Interviewer: What is the starting design, and how does it sit on its target?

Designer: It is a nanobody against a bacteriocin immunity protein, lying across a mostly helical face. No assay stands behind any of this: structures and effects on binding alike are model predictions.

Interviewer: These are the sequences, numbered sequentially along each chain rather than by an antibody scheme.

Target: MVGMAEPNLESLIKDLYNHARHDLSEDLVAALLETAKKLPTTNEQLQAVRLSGLVNRELLLNPKHPAPELLNLARFIKREEAKYRGTATSALMYEELFKML

Starting nanobody: QVQLQESGGGLEQAGDSLRLSCAASGLDDSINIMGWFRQAPGKEREFVAYIDDVFSATYYTNSVKGRFTISRDNAKNTVYLQMNSLKPEDTAVYYCARTNLVGGLDREERYDYWGQGTQVTVSS

Structure prediction before any mutation:
């Protein structure tokens, strides 16, 4: 088999936390840990989308030299957001969010 | 509601090893980062190490790096401090502590629950 495994949300969070947690805002660091703790029992795409605001805010705080791991996570989140916009399925998104209540 | 109980303290000679345990109960589904602190006679309590509850990422004060290892067993809700190459300056009461915060975790005021401590004495 050629290539490597596609990154998943847990691995992207782990990389960011391990390499950059001391340079990130506390709100984002707490959200990374809380998200990783919930991932085994929750929808990965919805958890990724829920991080979007904090990740975007963090990118604005250091626009010149963002951590590579933050950029990797941001790209993953942008892909997941595009999947929801690219389907006729705002209702599916609401159904997944409702299940998480 | 969180309760922490340390055990495993004792009298050792320099160069010996000792493992401390901290049994935790009442932990919730929030962040539960666990730390070890120590207080030598006549001194302020000082940070030793912490470990997070998700990735088991660790951090150590400089004087114990390479000699002490913090670990956890989530199935038992227990945190360990393996202390190797003990020195007389390691003599202290060792405290287990919990925080639900994520920054500045070498500061004792960030921790909201504490055990009663276990005595470690290292003779020269």

Which residues meet?

Designer: In CDR1, Ile31 rests on the target's Ala30, Leu33 and Glu34, and the Ser30 backbone hydrogen-bonds to its Lys37. In CDR2, Asp53 forms a salt bridge with that lysine, Val54 and Phe55 cover a patch around target Leu33 and Ala36, and Asp52, Phe55 and Ala57 meet target Tyr17. In CDR3, Val102 lies against the target's Glu26, Val29 and Ala30, while Arg110 pairs with Glu26.

Interviewer: What does lysine in place of Leu101, in CDR3, do?

Designer: The modelled interaction gets stronger, and the mutation is kept. Neither side chain touches the target consistently, so the contacts don't explain the gain.

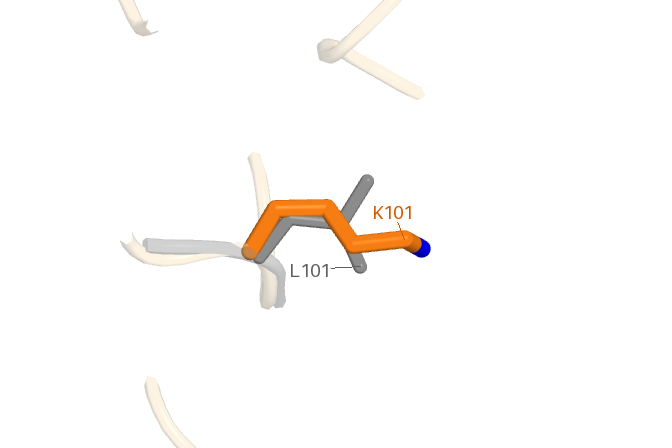
Lysine in place of Leu101, with no target residue near enough to draw; close-ups show old side chains in gray, new ones in orange and target residues in blue. In every panel, a dashed line is a polar contact in that particular model; the discussion ignores those that don't recur across predictions.

Interviewer: And proline in place of Ala57, in CDR2?

Designer: A large predicted loss. Proline still meets target Tyr17, but the binder's Tyr50 loses a hydrogen bond to target Arg21. Proline's rigid backbone may distort the loop.

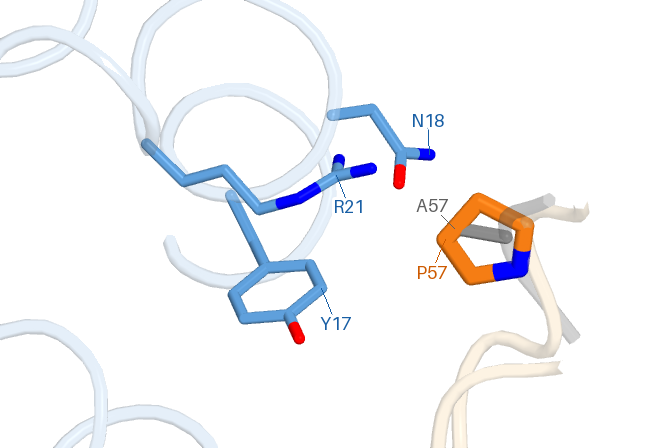
Proline in place of Ala57, beside target Tyr17, Asn18 and Arg21.

Interviewer: What about leucine in place of Val54?

Designer: Computed binding drops sharply. Valine touches target Leu33 and Lys37, whereas leucine shifts to Ala36 and Lys37. The binder's Tyr50 and Ala57 also lose their hold on target Arg21 and Tyr17, suggesting that the longer side chain displaces CDR2.

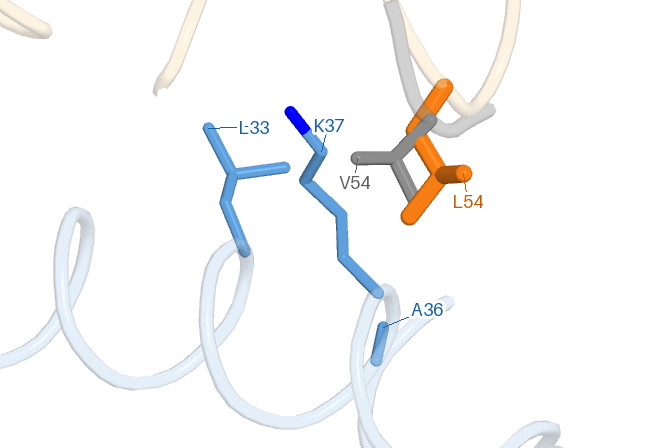
Leucine in place of Val54, beside target Leu33, Ala36 and Lys37.

Interviewer: How does phenylalanine in place of Ser30 fare?

Designer: About level with the best design so far, so serine stays. The backbone hydrogen bond to target Lys37 gives way to a glancing contact, and the ring finds no surface to cover.

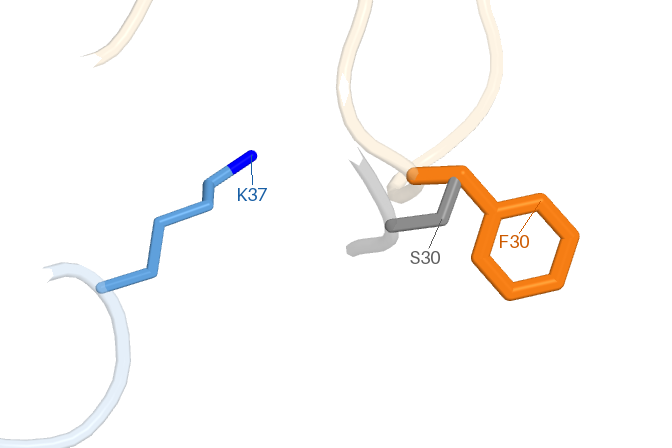
Phenylalanine in place of Ser30, near target Lys37.

Interviewer: And leucine in place of Gly103, in CDR3?

Designer: Computed binding goes up, and leucine is carried forward. Glycine only grazes target Glu26, while leucine nestles against Arg21, Glu26 and Val29. The backbones of binder residues 102 and 103 now hydrogen-bond to Glu26, and Val102 reaches target Leu33. Filling this space probably outweighs the loss of the hydrogen bond from binder Asp52 to target Tyr17.

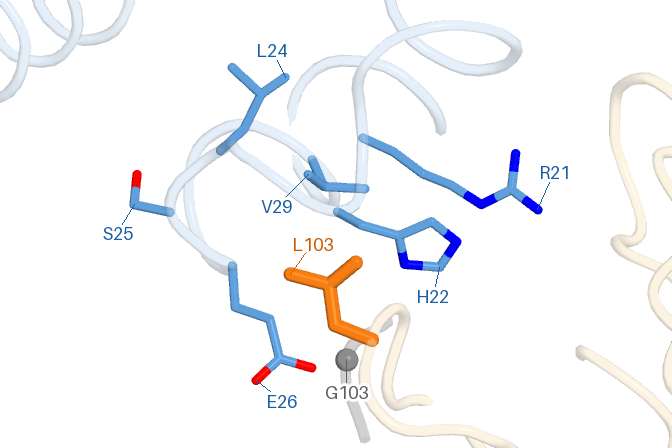
Leucine in place of Gly103, among target Arg21, Glu26 and Val29.

Interviewer: What comes of threonine in place of Asp28, isoleucine in place of Ala57 and asparagine in place of Gly104?

Designer: A predicted gain, and all three are kept. Where alanine touches only target Tyr17, isoleucine spans Lys14, Tyr17 and Asn18, though the binder's Phe55 leaves Tyr17. Thr28 brushes target Lys37, the binder's Asp29 gains a backbone hydrogen bond to it, and Asn104 has no lasting contact. The wider packing is a plausible cause, but no single mutation can take the credit.

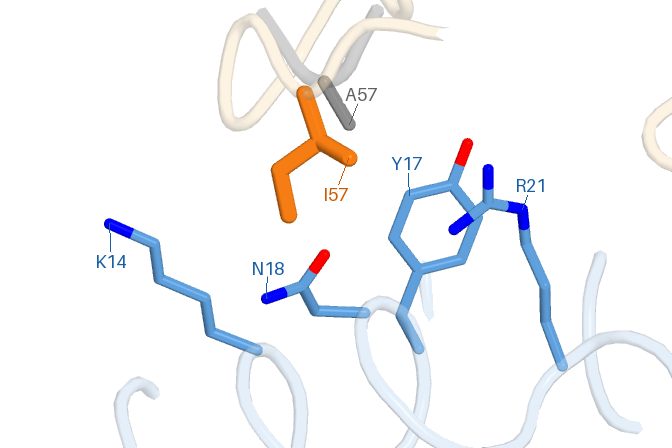
Isoleucine in place of Ala57, beside target Lys14, Tyr17 and Asn18.

Interviewer: What about tryptophan in place of Phe55?

Designer: Computed binding hardly moves, so phenylalanine stays. Tryptophan keeps the contacts with target Ile13, Lys14, Leu33 and Ala36, adding Tyr17 and a hydrogen bond to Glu10. However, the binder's Val54 loses target Ala36, which may offset the additions.

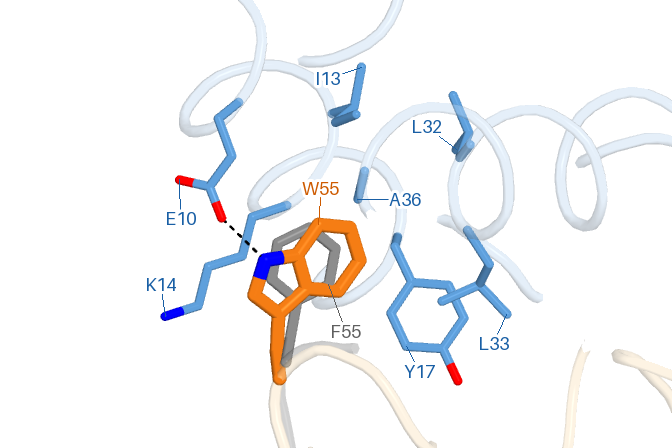
Tryptophan in place of Phe55, among target Glu10, Ile13, Tyr17 and Leu33.

Interviewer: And aspartate in place of Val102?

Designer: The modelled interaction gets far weaker, with no reliable placement of the nanobody. Valine sits against target Glu26, Val29, Ala30 and Leu33, so aspartate would probably bury a negative charge on a nonpolar patch beside another acid.

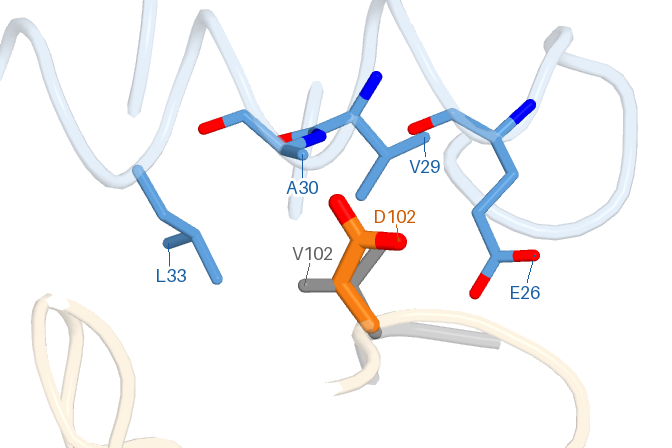
Aspartate in place of Val102, laid onto the earlier pose beside target Glu26, Val29, Ala30 and Leu33.

Interviewer: How about aspartate in place of Ser30, glutamate in place of Asp52 and lysine in place of Arg110?

Designer: Together they give a predicted loss. Asp30 keeps the backbone bond to target Lys37 but brings a like charge near Glu34, while Glu52 still meets target Tyr17. Lys110 loses arginine's salt bridge to target Glu26, and the backbone bonds from binder residues 102 and 103 go too. Either the repulsion or the loosened grip on Glu26 could be responsible.

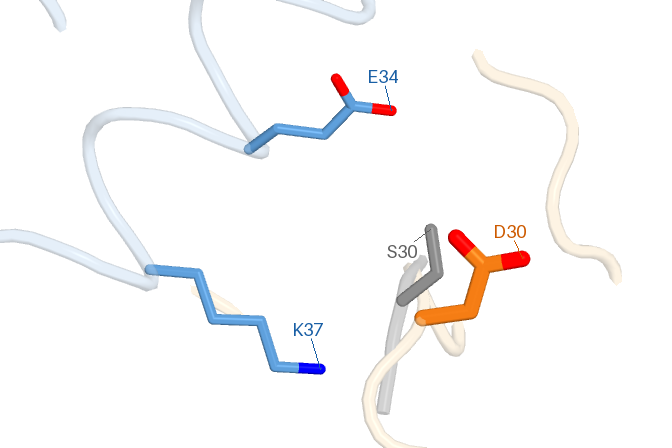
Aspartate in place of Ser30, near target Glu34 and Lys37.

Interviewer: And threonine in place of Ser30?

Designer: There is no real change in computed binding, and serine remains. Threonine preserves the backbone bond to target Lys37, though the binder's Asp29 loses its own.

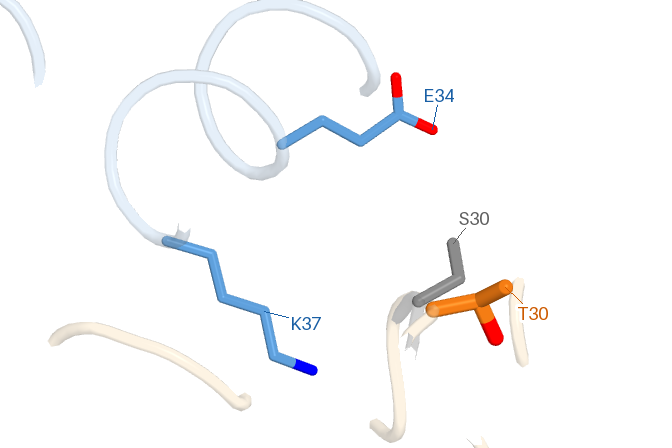
Threonine in place of Ser30, near target Glu34 and Lys37.

Interviewer: What happens with arginine in place of the binder's Ile33, threonine in place of Asp52 and phenylalanine in place of Tyr59?

Designer: Computed binding falls steeply, and the pose becomes uncertain. Beforehand, Ile33 skims target Tyr17 and Leu33, Asp52 rests on Tyr17, and Tyr59 grazes target Arg21. A long, charged arginine may fit poorly there, but the three effects can't be separated.

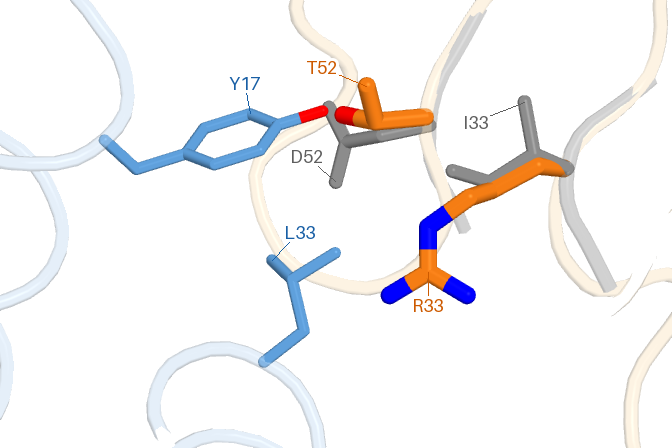
Arginine in place of Ile33 and threonine in place of Asp52, laid onto the earlier pose near target Tyr17 and Leu33.

Interviewer: And isoleucine in place of Val54, aspartate in place of Ile57 and tyrosine in place of Leu103?

Designer: A large predicted loss, without a dependable pose. All three original side chains pack against the target, so added bulk at 54 or 103, or charge at 57, could each contribute.

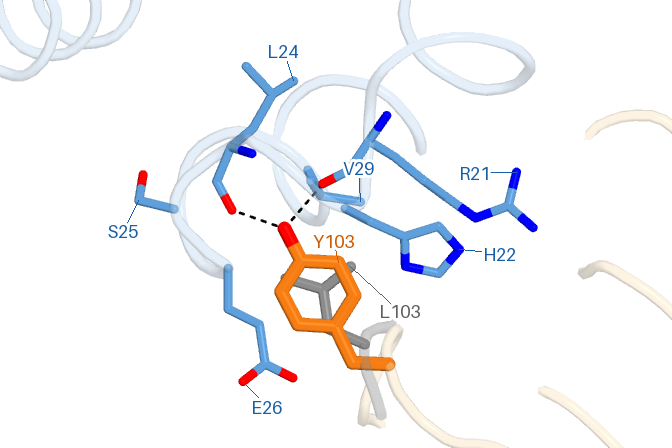
Tyrosine in place of Leu103, among target Arg21, Glu26 and Val29.

Interviewer: What of tyrosine in place of Thr28, methionine in place of Val54 and arginine in place of Leu103?

Designer: The modelled interaction is much weaker, and no pose can be trusted. Thr28 has little contact to lose. Methionine may crowd valine's site by target Leu33, as leucine seems to, and arginine would bring positive charge near target Arg21. Both explanations are inferences.

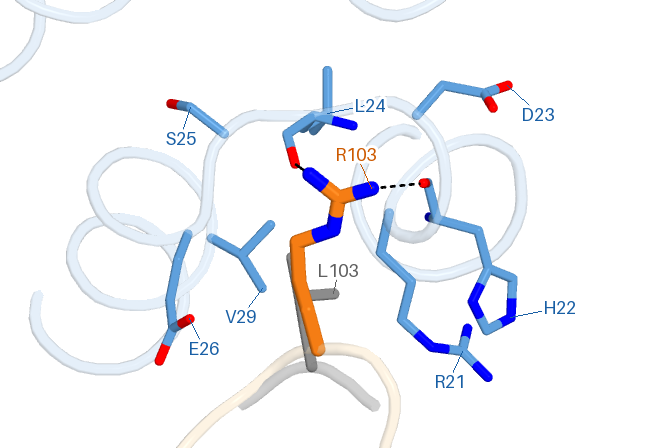
Arginine in place of Leu103, among target Arg21, Glu26 and Val29.

Interviewer: And glutamate in place of Asp29?

Designer: Computed binding holds about steady, so aspartate stays. Its backbone bond to target Lys37 disappears with glutamate, suggesting that this bond matters little.

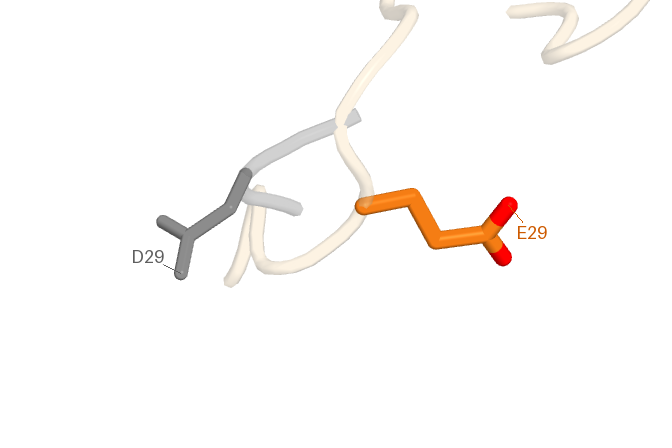
Glutamate in place of Asp29, with the old binder laid onto the new pose and no target residue near enough to draw.

Interviewer: How about glutamate in place of Asp53, valine in place of Phe55 and leucine in place of Ile57?

Designer: The predicted loss is large, and the nanobody has no convincing position. Valine probably cannot fill the ring's space between target Ile13 and Leu33. The salt bridge to target Lys37 and the packing at binder position 57 may also suffer, so the blame is unclear.

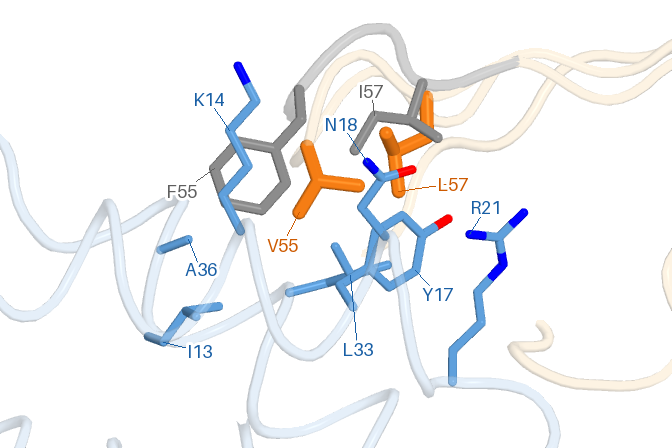
Valine in place of Phe55 and leucine in place of Ile57, laid onto the earlier pose near target Ile13, Tyr17 and Leu33.

Interviewer: And serine in place of Asp29, phenylalanine in place of Ile31 and alanine in place of Val102?

Designer: The modelled interaction is essentially unchanged, and none is kept. Ser29 merely brushes target Lys37, and Phe31 retains target Ala30 and Leu33 but drops Glu34. Ala102 covers less than valine, yet keeps target Val29, Ala30 and the backbone bond to Glu26. A smaller nonpolar residue seems tolerable there, at least in this combination.

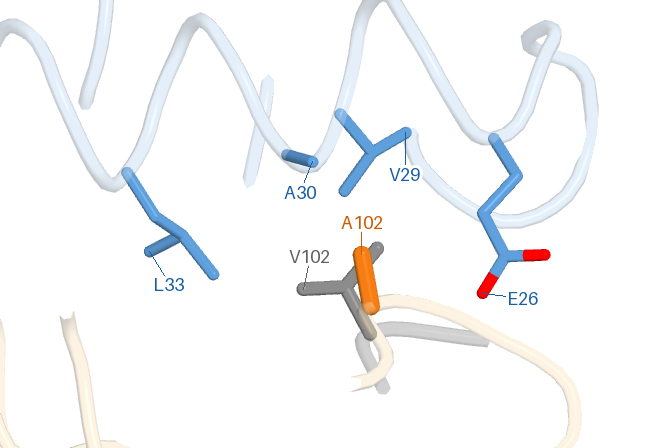
Alanine in place of Val102, beside target Glu26, Val29, Ala30 and Leu33.

Interviewer: What does aspartate in place of Ile57 do by itself?

Designer: Computed binding goes down, so isoleucine stays. Packing against target Lys14, Tyr17 and Asn18 dwindles to light touches on Asn18 and Arg21. The binder's Phe55 regains Tyr17, while its Asp29 loses the bond to target Lys37. This site appears to prefer nonpolar cover to an acid, despite the positive charges nearby.

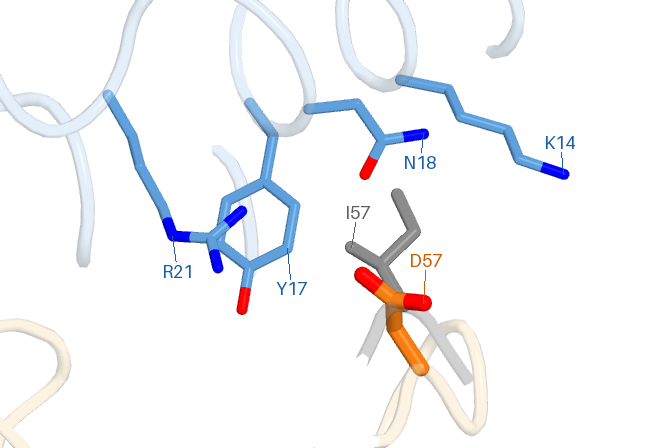
Aspartate in place of Ile57, near target Lys14, Tyr17, Asn18 and Arg21.

Interviewer: Which design is best overall?

Designer: The one carrying Thr28, Ile57, Lys101, Leu103 and Asn104. Its predicted binding is far stronger than the starting design's, with a confidently modelled interface.

Final nanobody: QVQLQESGGGLEQAGDSLRLSCAASGLTDSINIMGWFRQAPGKEREFVAYIDDVFSITYYTNSVKGRFTISRDNAKNTVYLQMNSLKPEDTAVYYCARTNKVLNLDREERYDYWGQGTQVTVSS

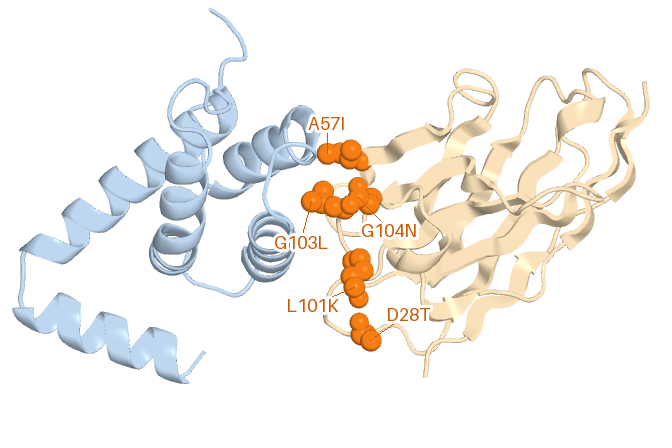
The final complex, with the target in pale blue, the binder in pale orange and side chains that differ from the start as orange spheres.

Interviewer: So what does this target want from a binder?

Designer: The predictions favor well-fitted nonpolar side chains on its helices: valine at binder position 54, an aromatic ring at 55, isoleucine at 57, a small nonpolar residue at 102 and leucine at 103. Around that core, the best design keeps Asp53 paired with target Lys37, Arg110 with target Glu26, and Tyr50 with target Arg21. Lysine at 101 is favored for unclear reasons, while binder positions 29 and 30 allow some variation. The predictions argue against extra bulk at 54, proline at 57, aspartate at 57 or 102 and, less certainly, an acid beside target Glu34.